Target, a DUF1127 domain-containing protein from Hyphomicrobiales: MRDYALHRAEASEATGSLALLWTVIRNWRARRAVARLDALDDFLLHDIGVTRTEVRWAAGLPLTVNAALELEEQATRRRRRGQ

Starting nanobody (VHH), numbered sequentially rather than by an antibody scheme: EVQLLESGGGLVQPGGSLRLSCAASGRISIILKMAWFRQAPGKERELVSEITIFGLIKYADSVKGRFTISRDNSKNTLYLQMNSLKPEDTAVYYCNAKVLTLSDFGDYWGQGTLVTVSS

Folding the sequences together gives this model.
Amino acid sequence: MRDYALHRAEASEATGSLALLWTVIRNWRARRAVARLDALDDFLLHDIGVTRTEVRWAAGLPLTVNAALELEEQATRRRRRGQ
Amino acid sequence: EVQLLESGGGLVQPGGSLRLSCAASGRISIILKMAWFRQAPGKERELVSEITIFGLIKYADSVKGRFTISRDNSKNTLYLQMNSLKPEDTAVYYCNAKVLTLSDFGDYWGQGTLVTVSS
């Protein structure tokens, strides 16, 4: 899990407007992918570690964030609290 | 569709190590979960380890501490590092993936790779 976590904003300002464009495209694709998870049944959602409420919340996030990463972080926090 | 190709099996002595790979290719939108199963002669197929899209990992009790599952999302490739191998680990190892394609959900299996631990 830690291998790809937190591709932080450390590569941010120096990359310019082309990097911003790619970020928006990536976030749009991530949001679309998250939205498709809503078509899965509840047992499968639970099996992969998320709830339908979390999926729907993440699918509504703005393009300024990566919805897939936000979903992962929220689901991880919830699972840690439930332990 | 989606194809899974296992590799890395072979003959090894007890205590040895092997690294299995499973490359997923085809019309893949999202890989929800990938897993390793194994089937020894005359026995039922059993789960060895699994990893979900969100990094939730499970291991069978018999392999905990010896096997490590990992995944390279950029290559859609699943790995199983098998250390401290025992004769009872001898089996055909199968890769499994639960995949959301562009149009449907699918459960896919590879052809298997043989691991033999001989003493």

All structures and binding effects described here come from a predictive model, not from experiment.

## Mutant 1

With the starting nanobody as the template, what does S29E/L32N/L102M do in CDR1 and CDR3?

Prediction: It scores far below the template and has no reliable binding pose. In the template, the binder's Ser29 and the backbone of its Leu102 hydrogen-bond to the target's Arg36, while its Leu32 rests on the target's Leu40 and Ile48. Polar Asn seems a poor partner for those leucine and isoleucine side chains, but no substitution is isolated.

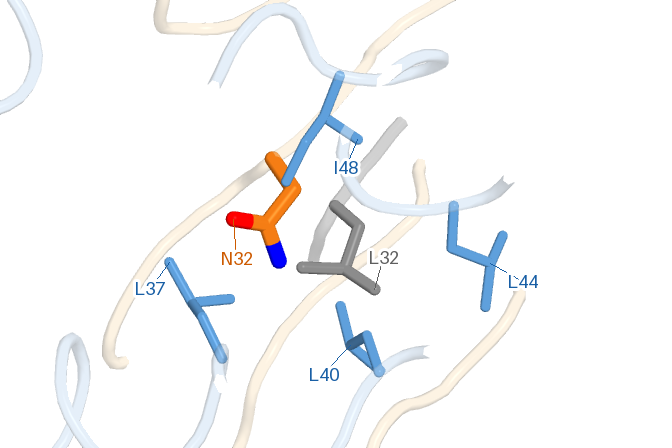
L32N beside the target's Leu37, Leu40, Leu44 and Ile48, with the old side chain gray, the new one orange and target residues blue. Throughout, dashed lines are the polar contacts of just the one model drawn; a bond that most other predictions lack is treated as absent in the text.

## Mutant 2

How does F54L, in CDR2, compare with the template?

Prediction: It is expected to weaken binding greatly. The binder's Phe54 lies against the target's Leu37, Ile48, Val50, Leu71 and Glu72, whereas the Leu mutant cannot be placed with confidence. Since Leu is also hydrophobic, this site probably needs the size and flat shape of the ring.

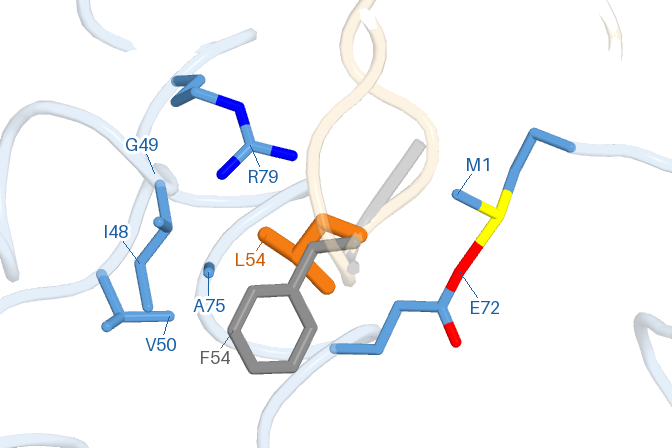
F54L, overlaid on the template's pose, near the target's Ile48, Val50 and Glu72.

## Mutant 3

What follows from L32M/L100N/L102F, in CDR1 and CDR3?

Prediction: The mutant ranks worse, and its pose is uncertain. Met32 trades a branched side chain for a flexible one beside the target's Leu40 and Ile48. Asn100 offers less nonpolar surface than the Leu that leans on the target's Arg36, and Phe102 adds bulk where the backbone bonds to that arginine. Any of these could contribute.

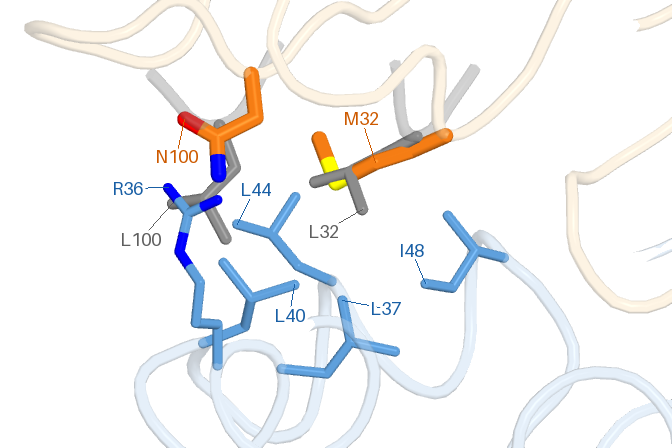
L32M and L100N with the target's Arg36, Leu40 and Ile48.

## Mutant 4

What is the effect of F54Y/L100W, in CDR2 and CDR3?

Prediction: The pair is predicted to be damaging, and no dependable pose emerges. Tyr54 keeps the ring but brings a hydroxyl to a largely nonpolar part of the target, where it may lack a partner. Trp100 might equally crowd the target's Arg36.

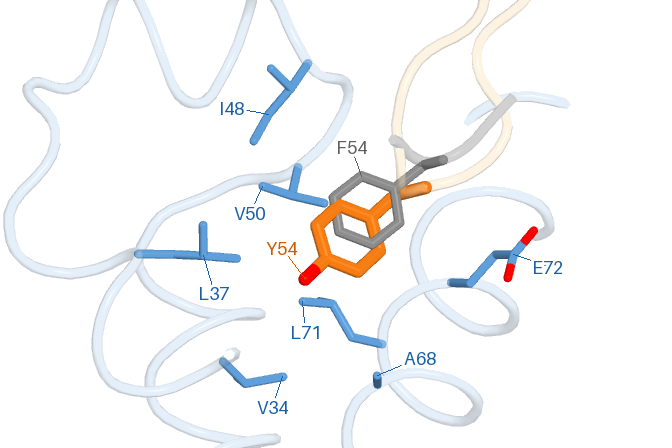
F54Y among the target's Leu37, Ile48, Val50 and Leu71.

## Mutant 5

How does F54W/G55L/T101W, in CDR2 and CDR3, fare?

Prediction: It ranks far worse, with its placement unresolved. Trp may be too large for the site Phe54 fills. The mutant also puts Leu on the binder's Gly55, which has no stable contact, and enlarges its Thr101, whose backbone bonds to the target's Arg36, so the cause stays open.

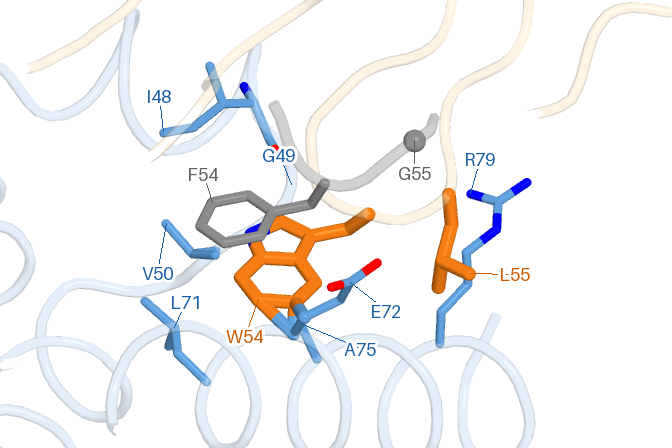
F54W and G55L near the target's Ile48, Val50, Leu71 and Glu72.

## Mutant 6

Where does F54K/L56F/L100N, in CDR2 and CDR3, rank?

Prediction: Far below the template, without a trustworthy pose. Lys54 exchanges a well-packed ring for a flexible, charged chain, plausibly a costly trade. The binder's Leu56 only grazes the target's Asp47 and its Leu100 lies against Arg36, and their replacement may add to the loss.

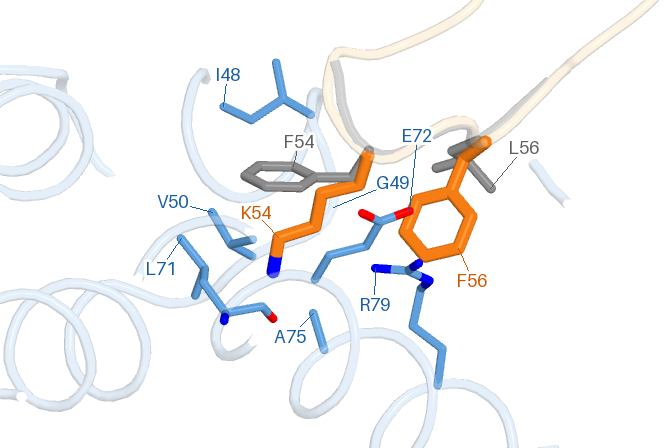
F54K and L56F, overlaid on the template's pose, near the target's Ile48, Val50 and Arg79.

## Mutant 7

What does G55N do in CDR2?

Prediction: It is predicted to strengthen binding. Where Gly55 has no lasting contact, the amide of Asn55 hydrogen-bonds to the target's Glu72. This likely adds a polar link at the edge of the site occupied by the binder's Phe54. The mutant becomes the template.

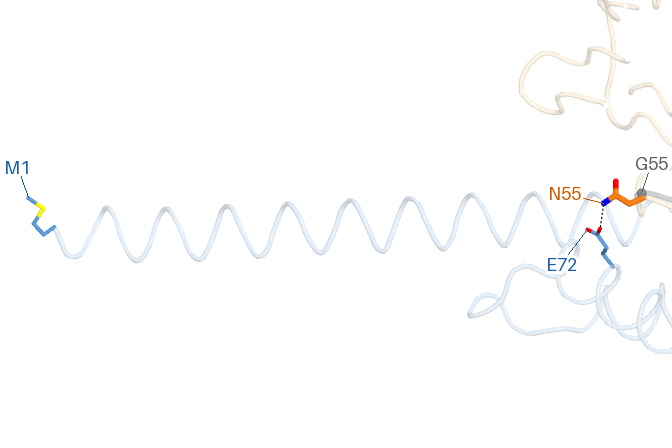
G55N with the target's Met1 and Glu72.

## Mutant 8

How does S29K/L32I/E50Y, in CDR1 and CDR2, compare?

Prediction: It scores far below the template, and the model settles on no convincing pose. Lys29 brings positive charge to a position that bonds with the target's Arg36, and Ile32 moves the branch point of a side chain fitted against the target's Leu40 and Ile48. Tyr50 removes a like charge near the target's Asp47, but any benefit is hidden in this combination.

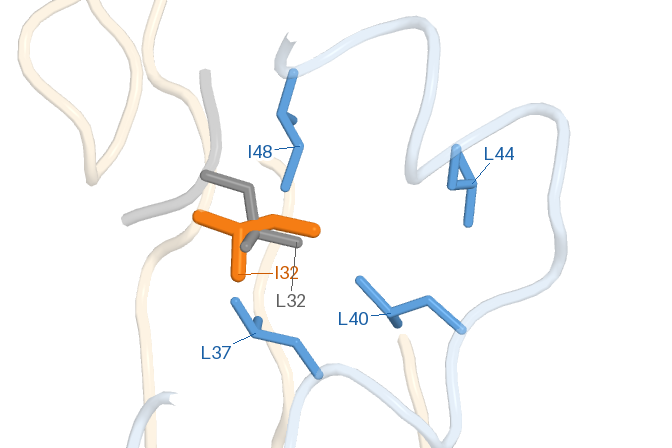
L32I beside the target's Leu37, Leu40, Leu44 and Ile48.

## Mutant 9

What happens with S29T, in CDR1?

Prediction: The mutant ranks worse. The binder's Ser29 hydrogen-bonds to the target's Arg36, but Thr29 only brushes it. Thr still has a hydroxyl, so its extra methyl group may disfavor the orientation that bond needs.

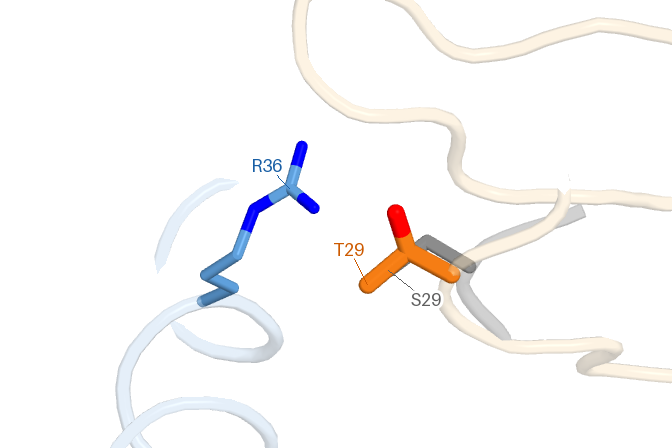
S29T next to the target's Arg36.

## Mutant 10

What comes of T52Y/L100D/T101Q, in CDR2 and CDR3?

Prediction: The combination is predicted to be severely damaging and yields no credible pose. The binder's Thr52 both nestles against the target's Ile48 and hydrogen-bonds to its backbone, a close fit that the much longer Tyr is unlikely to reproduce. Asp100 could in principle pair with the target's Arg36, but neither it nor Gln101 can be judged separately.

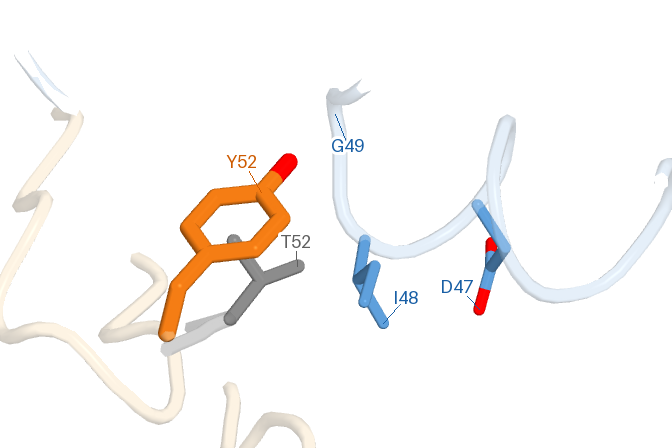
T52Y with the target's Asp47, Ile48 and Gly49.

## Mutant 11

How does F105Y, in CDR3, affect the design?

Prediction: It is predicted to be tolerated, scoring about level with the template. Either ring rests on the target's Leu44, suggesting that the hydroxyl matters little here. Elsewhere the binder's Ile53 loses its packing with the target's Ile48. The template is unchanged.

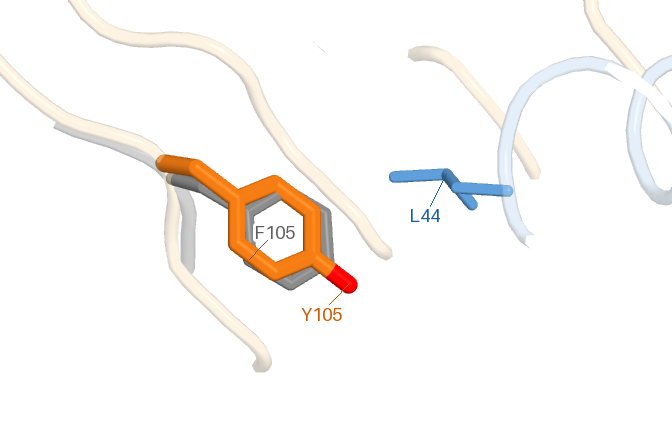
F105Y against the target's Leu44.

## Mutant 12

What is the result of S29T/I30W/F105Y, in CDR1 and CDR3?

Prediction: It scores above the template and replaces it. The binder's Ile30 packs only on the target's Ala33, while Trp30 spreads across Tyr4, Ala33, Val34, Leu37 and Ala68. Tyr105 covers the target's Leu40 as well as Leu44, and Thr29 makes only glancing contact.

The binder's Leu32 shifts from Leu40 to Leu37, its Lys33 packs against Asp47, and its Asp104 backbone bonds to Arg36, although its Ile53 leaves Ile48 and its Phe54 leaves Leu37. Since S29T alone ranks worse and F105Y alone is neutral, the broad indole ring is the likeliest source of the gain, though I30W is not tested alone.

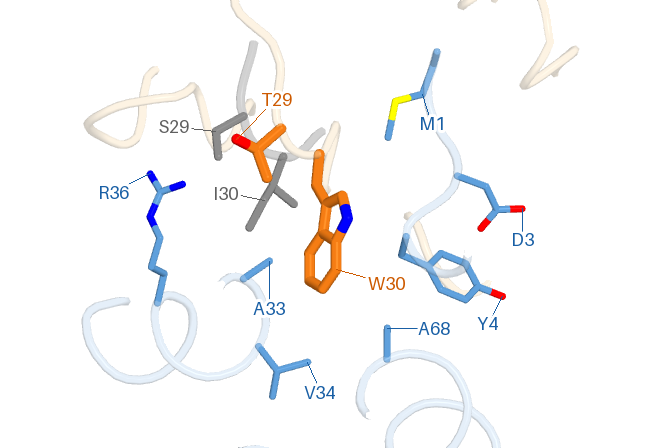
I30W and S29T near the target's Tyr4, Ala33, Val34, Arg36 and Ala68.

## Mutant 13

How does W30N/K33G/F54K, in CDR1 and CDR2, fare?

Prediction: It is expected to weaken binding sharply, and the pose becomes doubtful. The binder gives up the rings of Trp30 and Phe54 along with the salt bridge from its Lys33 to the target's Asp47. Each loss could be costly, but their shares cannot be separated.

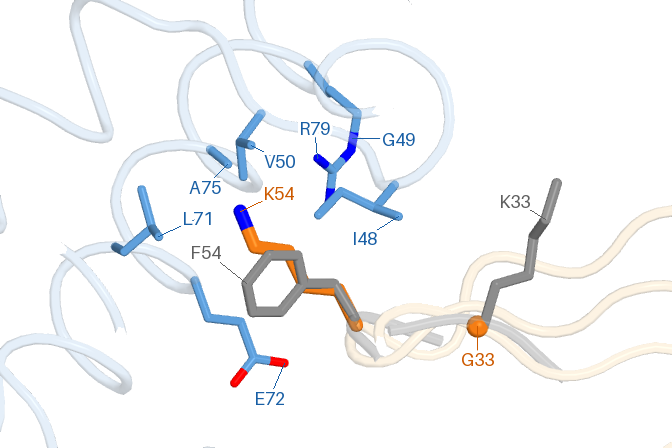
F54K and K33G, overlaid on the template's pose, with the target's Ile48, Val50 and Glu72.

## Mutant 14

What does L32K/L100R do in CDR1 and CDR3?

Prediction: The mutant ranks far worse and cannot be positioned reliably. Lys32 puts a charge where Leu meets the target's nonpolar Leu37 and Ile48. Arg100 replaces a Leu lying along the target's Arg36, where like charges would probably repel.

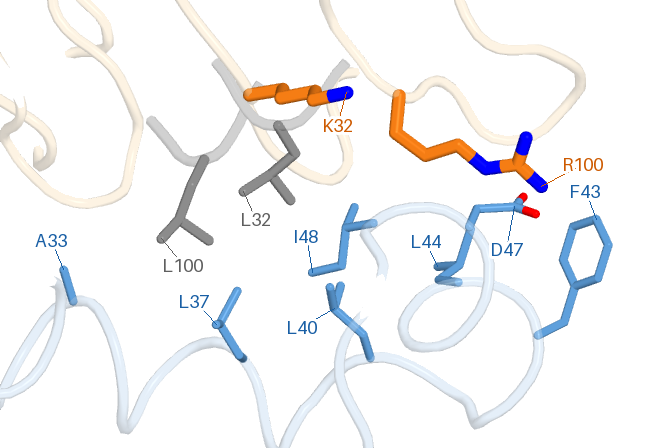
L32K and L100R near the target's Leu37, Leu40, Asp47 and Ile48.

## Mutant 15

Where does L32M/K58R, in CDR1 and CDR2, rank?

Prediction: Far below the template. The binder's Lys58 scarcely reaches the target's Asp47, whereas Arg58 forms a salt bridge with it and bonds to its backbone. The binder's Thr52 also gains a bond to the Ile48 backbone, and its Phe54 packs on Leu37 and Ile48.

However, Met32 keeps the target's Ile48 but not Leu37, and the binder's Trp30 comes away from Val34, Leu37 and Ala68. The lost CDR1 packing apparently outweighs the gains, though either substitution could be behind it.

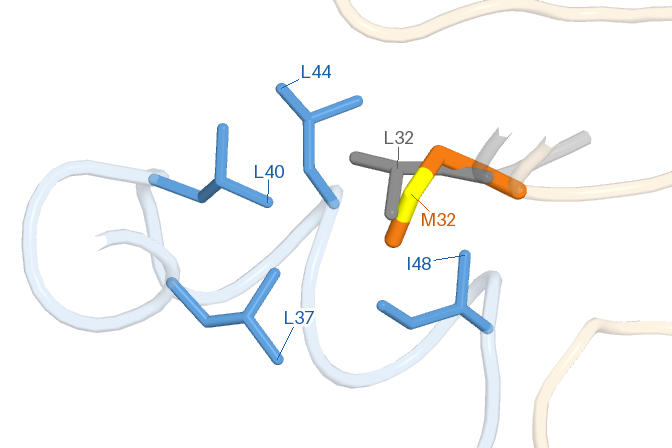
L32M beside the target's Leu37, Leu40, Leu44 and Ile48.

## Mutant 16

What is the effect of I53S/S103D, in CDR2 and CDR3?

Prediction: The pair is predicted to be advantageous and becomes the template. The binder's Ile53 rests on the target's Tyr4, while Ser53 merely skims Glu72. Asp103, like the Ser before it, is only at the fringe of the target's Arg36.

The new contacts arise nearby: the binder's Thr52 bonds to the Ile48 backbone, and its Phe54 packs on Ile48 and bonds through its own backbone to Arg79. A smaller residue 53 may let CDR2 settle closer, and Asp103 may feel the arginine's charge, but neither effect is isolated.

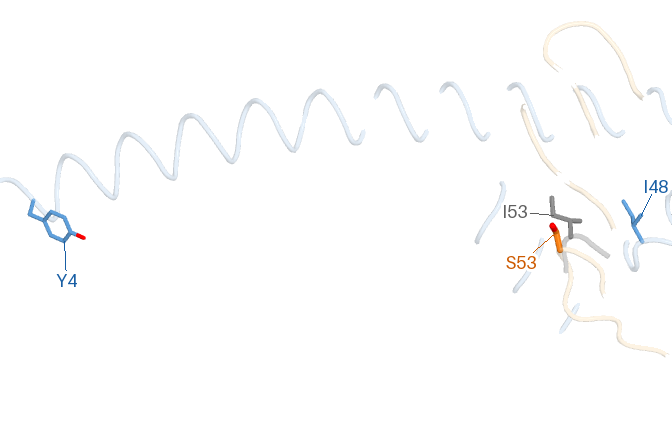
I53S with the target's Tyr4 and Ile48.

## Mutant 17

How does T52Y/Y105V, in CDR2 and CDR3, compare?

Prediction: It scores far below the template. Tyr52 lies over the target's Asp47, Ile48 and Gly49 but lacks Thr's bond to the Ile48 backbone, and the smaller Val105 keeps Leu40 but loses Leu44.

The pose shifts, and the backbones of the binder's Phe54 and Asp104 lose their bonds to Arg79 and Arg36, respectively. Phe54 now reaches the target's Ala75 and the binder's Glu50 moves away from Asp47, but these seem too little to compensate.

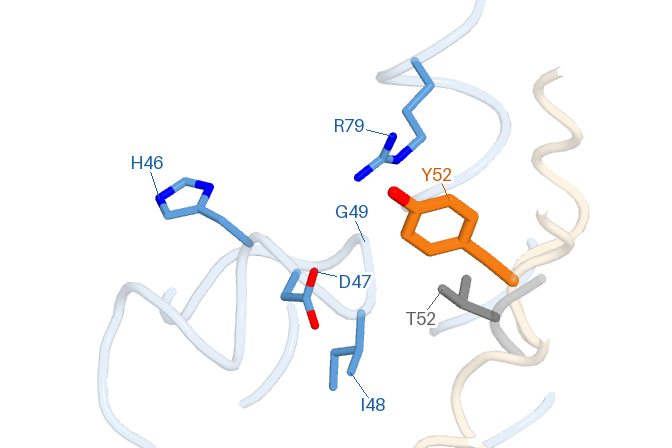
T52Y near the target's Asp47, Ile48, Gly49 and Arg79.

## Mutant 18

What follows from S53G/L56F/K98Y, in CDR2 and CDR3?

Prediction: The mutant ranks far worse. Gly53 loses Ser's light contact with the target's Glu72. Phe56 presses on the target's Gly49 and Arg79, which Leu only brushes, and Tyr98 meets Leu44 just as Lys does. The backbone bond from the binder's Phe54 to Arg79 disappears, perhaps through crowding or a looser loop, but the contacts do not fully explain so large a drop.

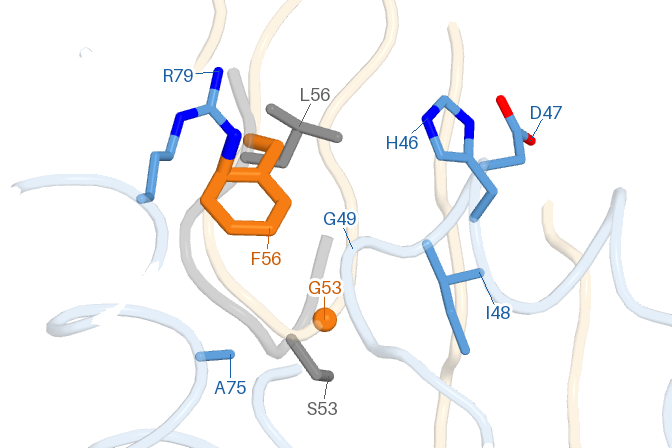
L56F and S53G near the target's Ile48, Gly49 and Arg79.

## What the predictions favor

The best design overall is mutant 16, which carries S29T/I30W/I53S/G55N/S103D/F105Y. It ranks far better than the starting nanobody and has a confidently predicted interface.

Its sequence: EVQLLESGGGLVQPGGSLRLSCAASGRITWILKMAWFRQAPGKERELVSEITSFNLIKYADSVKGRFTISRDNSKNTLYLQMNSLKPEDTAVYYCNAKVLTLDDYGDYWGQGTLVTVSS

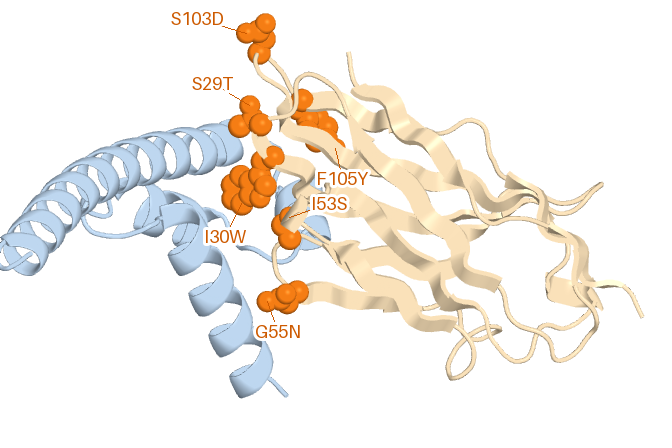
The final complex, with the target pale blue, the binder pale orange and side chains that differ from the start as orange spheres.

The predictions favor a binder that covers the target's nonpolar surface with closely fitted side chains. Phe54, against the target's Ile48, Val50, Leu71 and Glu72, has the clearest support, since even Leu scores far below it. A broad ring at binder position 30 appears to suit Ala33, Val34, Leu37 and Ala68, as Leu32 suits Leu37 and Ile48. At position 105, either Phe or Tyr serves against Leu44.

Polar links complete the modelled interface. The binder's Asn55 bonds to Glu72, its compact Thr52 to the Ile48 backbone, and its Lys33 pairs with Asp47. The target's Arg36 is held by the binder's Leu100 and the backbones of Thr101 and Asp104, while Arg79 bonds to the Phe54 backbone, in a loop where a small Ser53 may help.

The predictions argue against replacing the binder's Phe54, Leu32 or Leu100, enlarging Thr52, and placing charge on the nonpolar surface or positive charge beside the target's Arg36, although most of that evidence comes from combined substitutions. They also disfavor gaining a salt bridge at the expense of the CDR1 packing.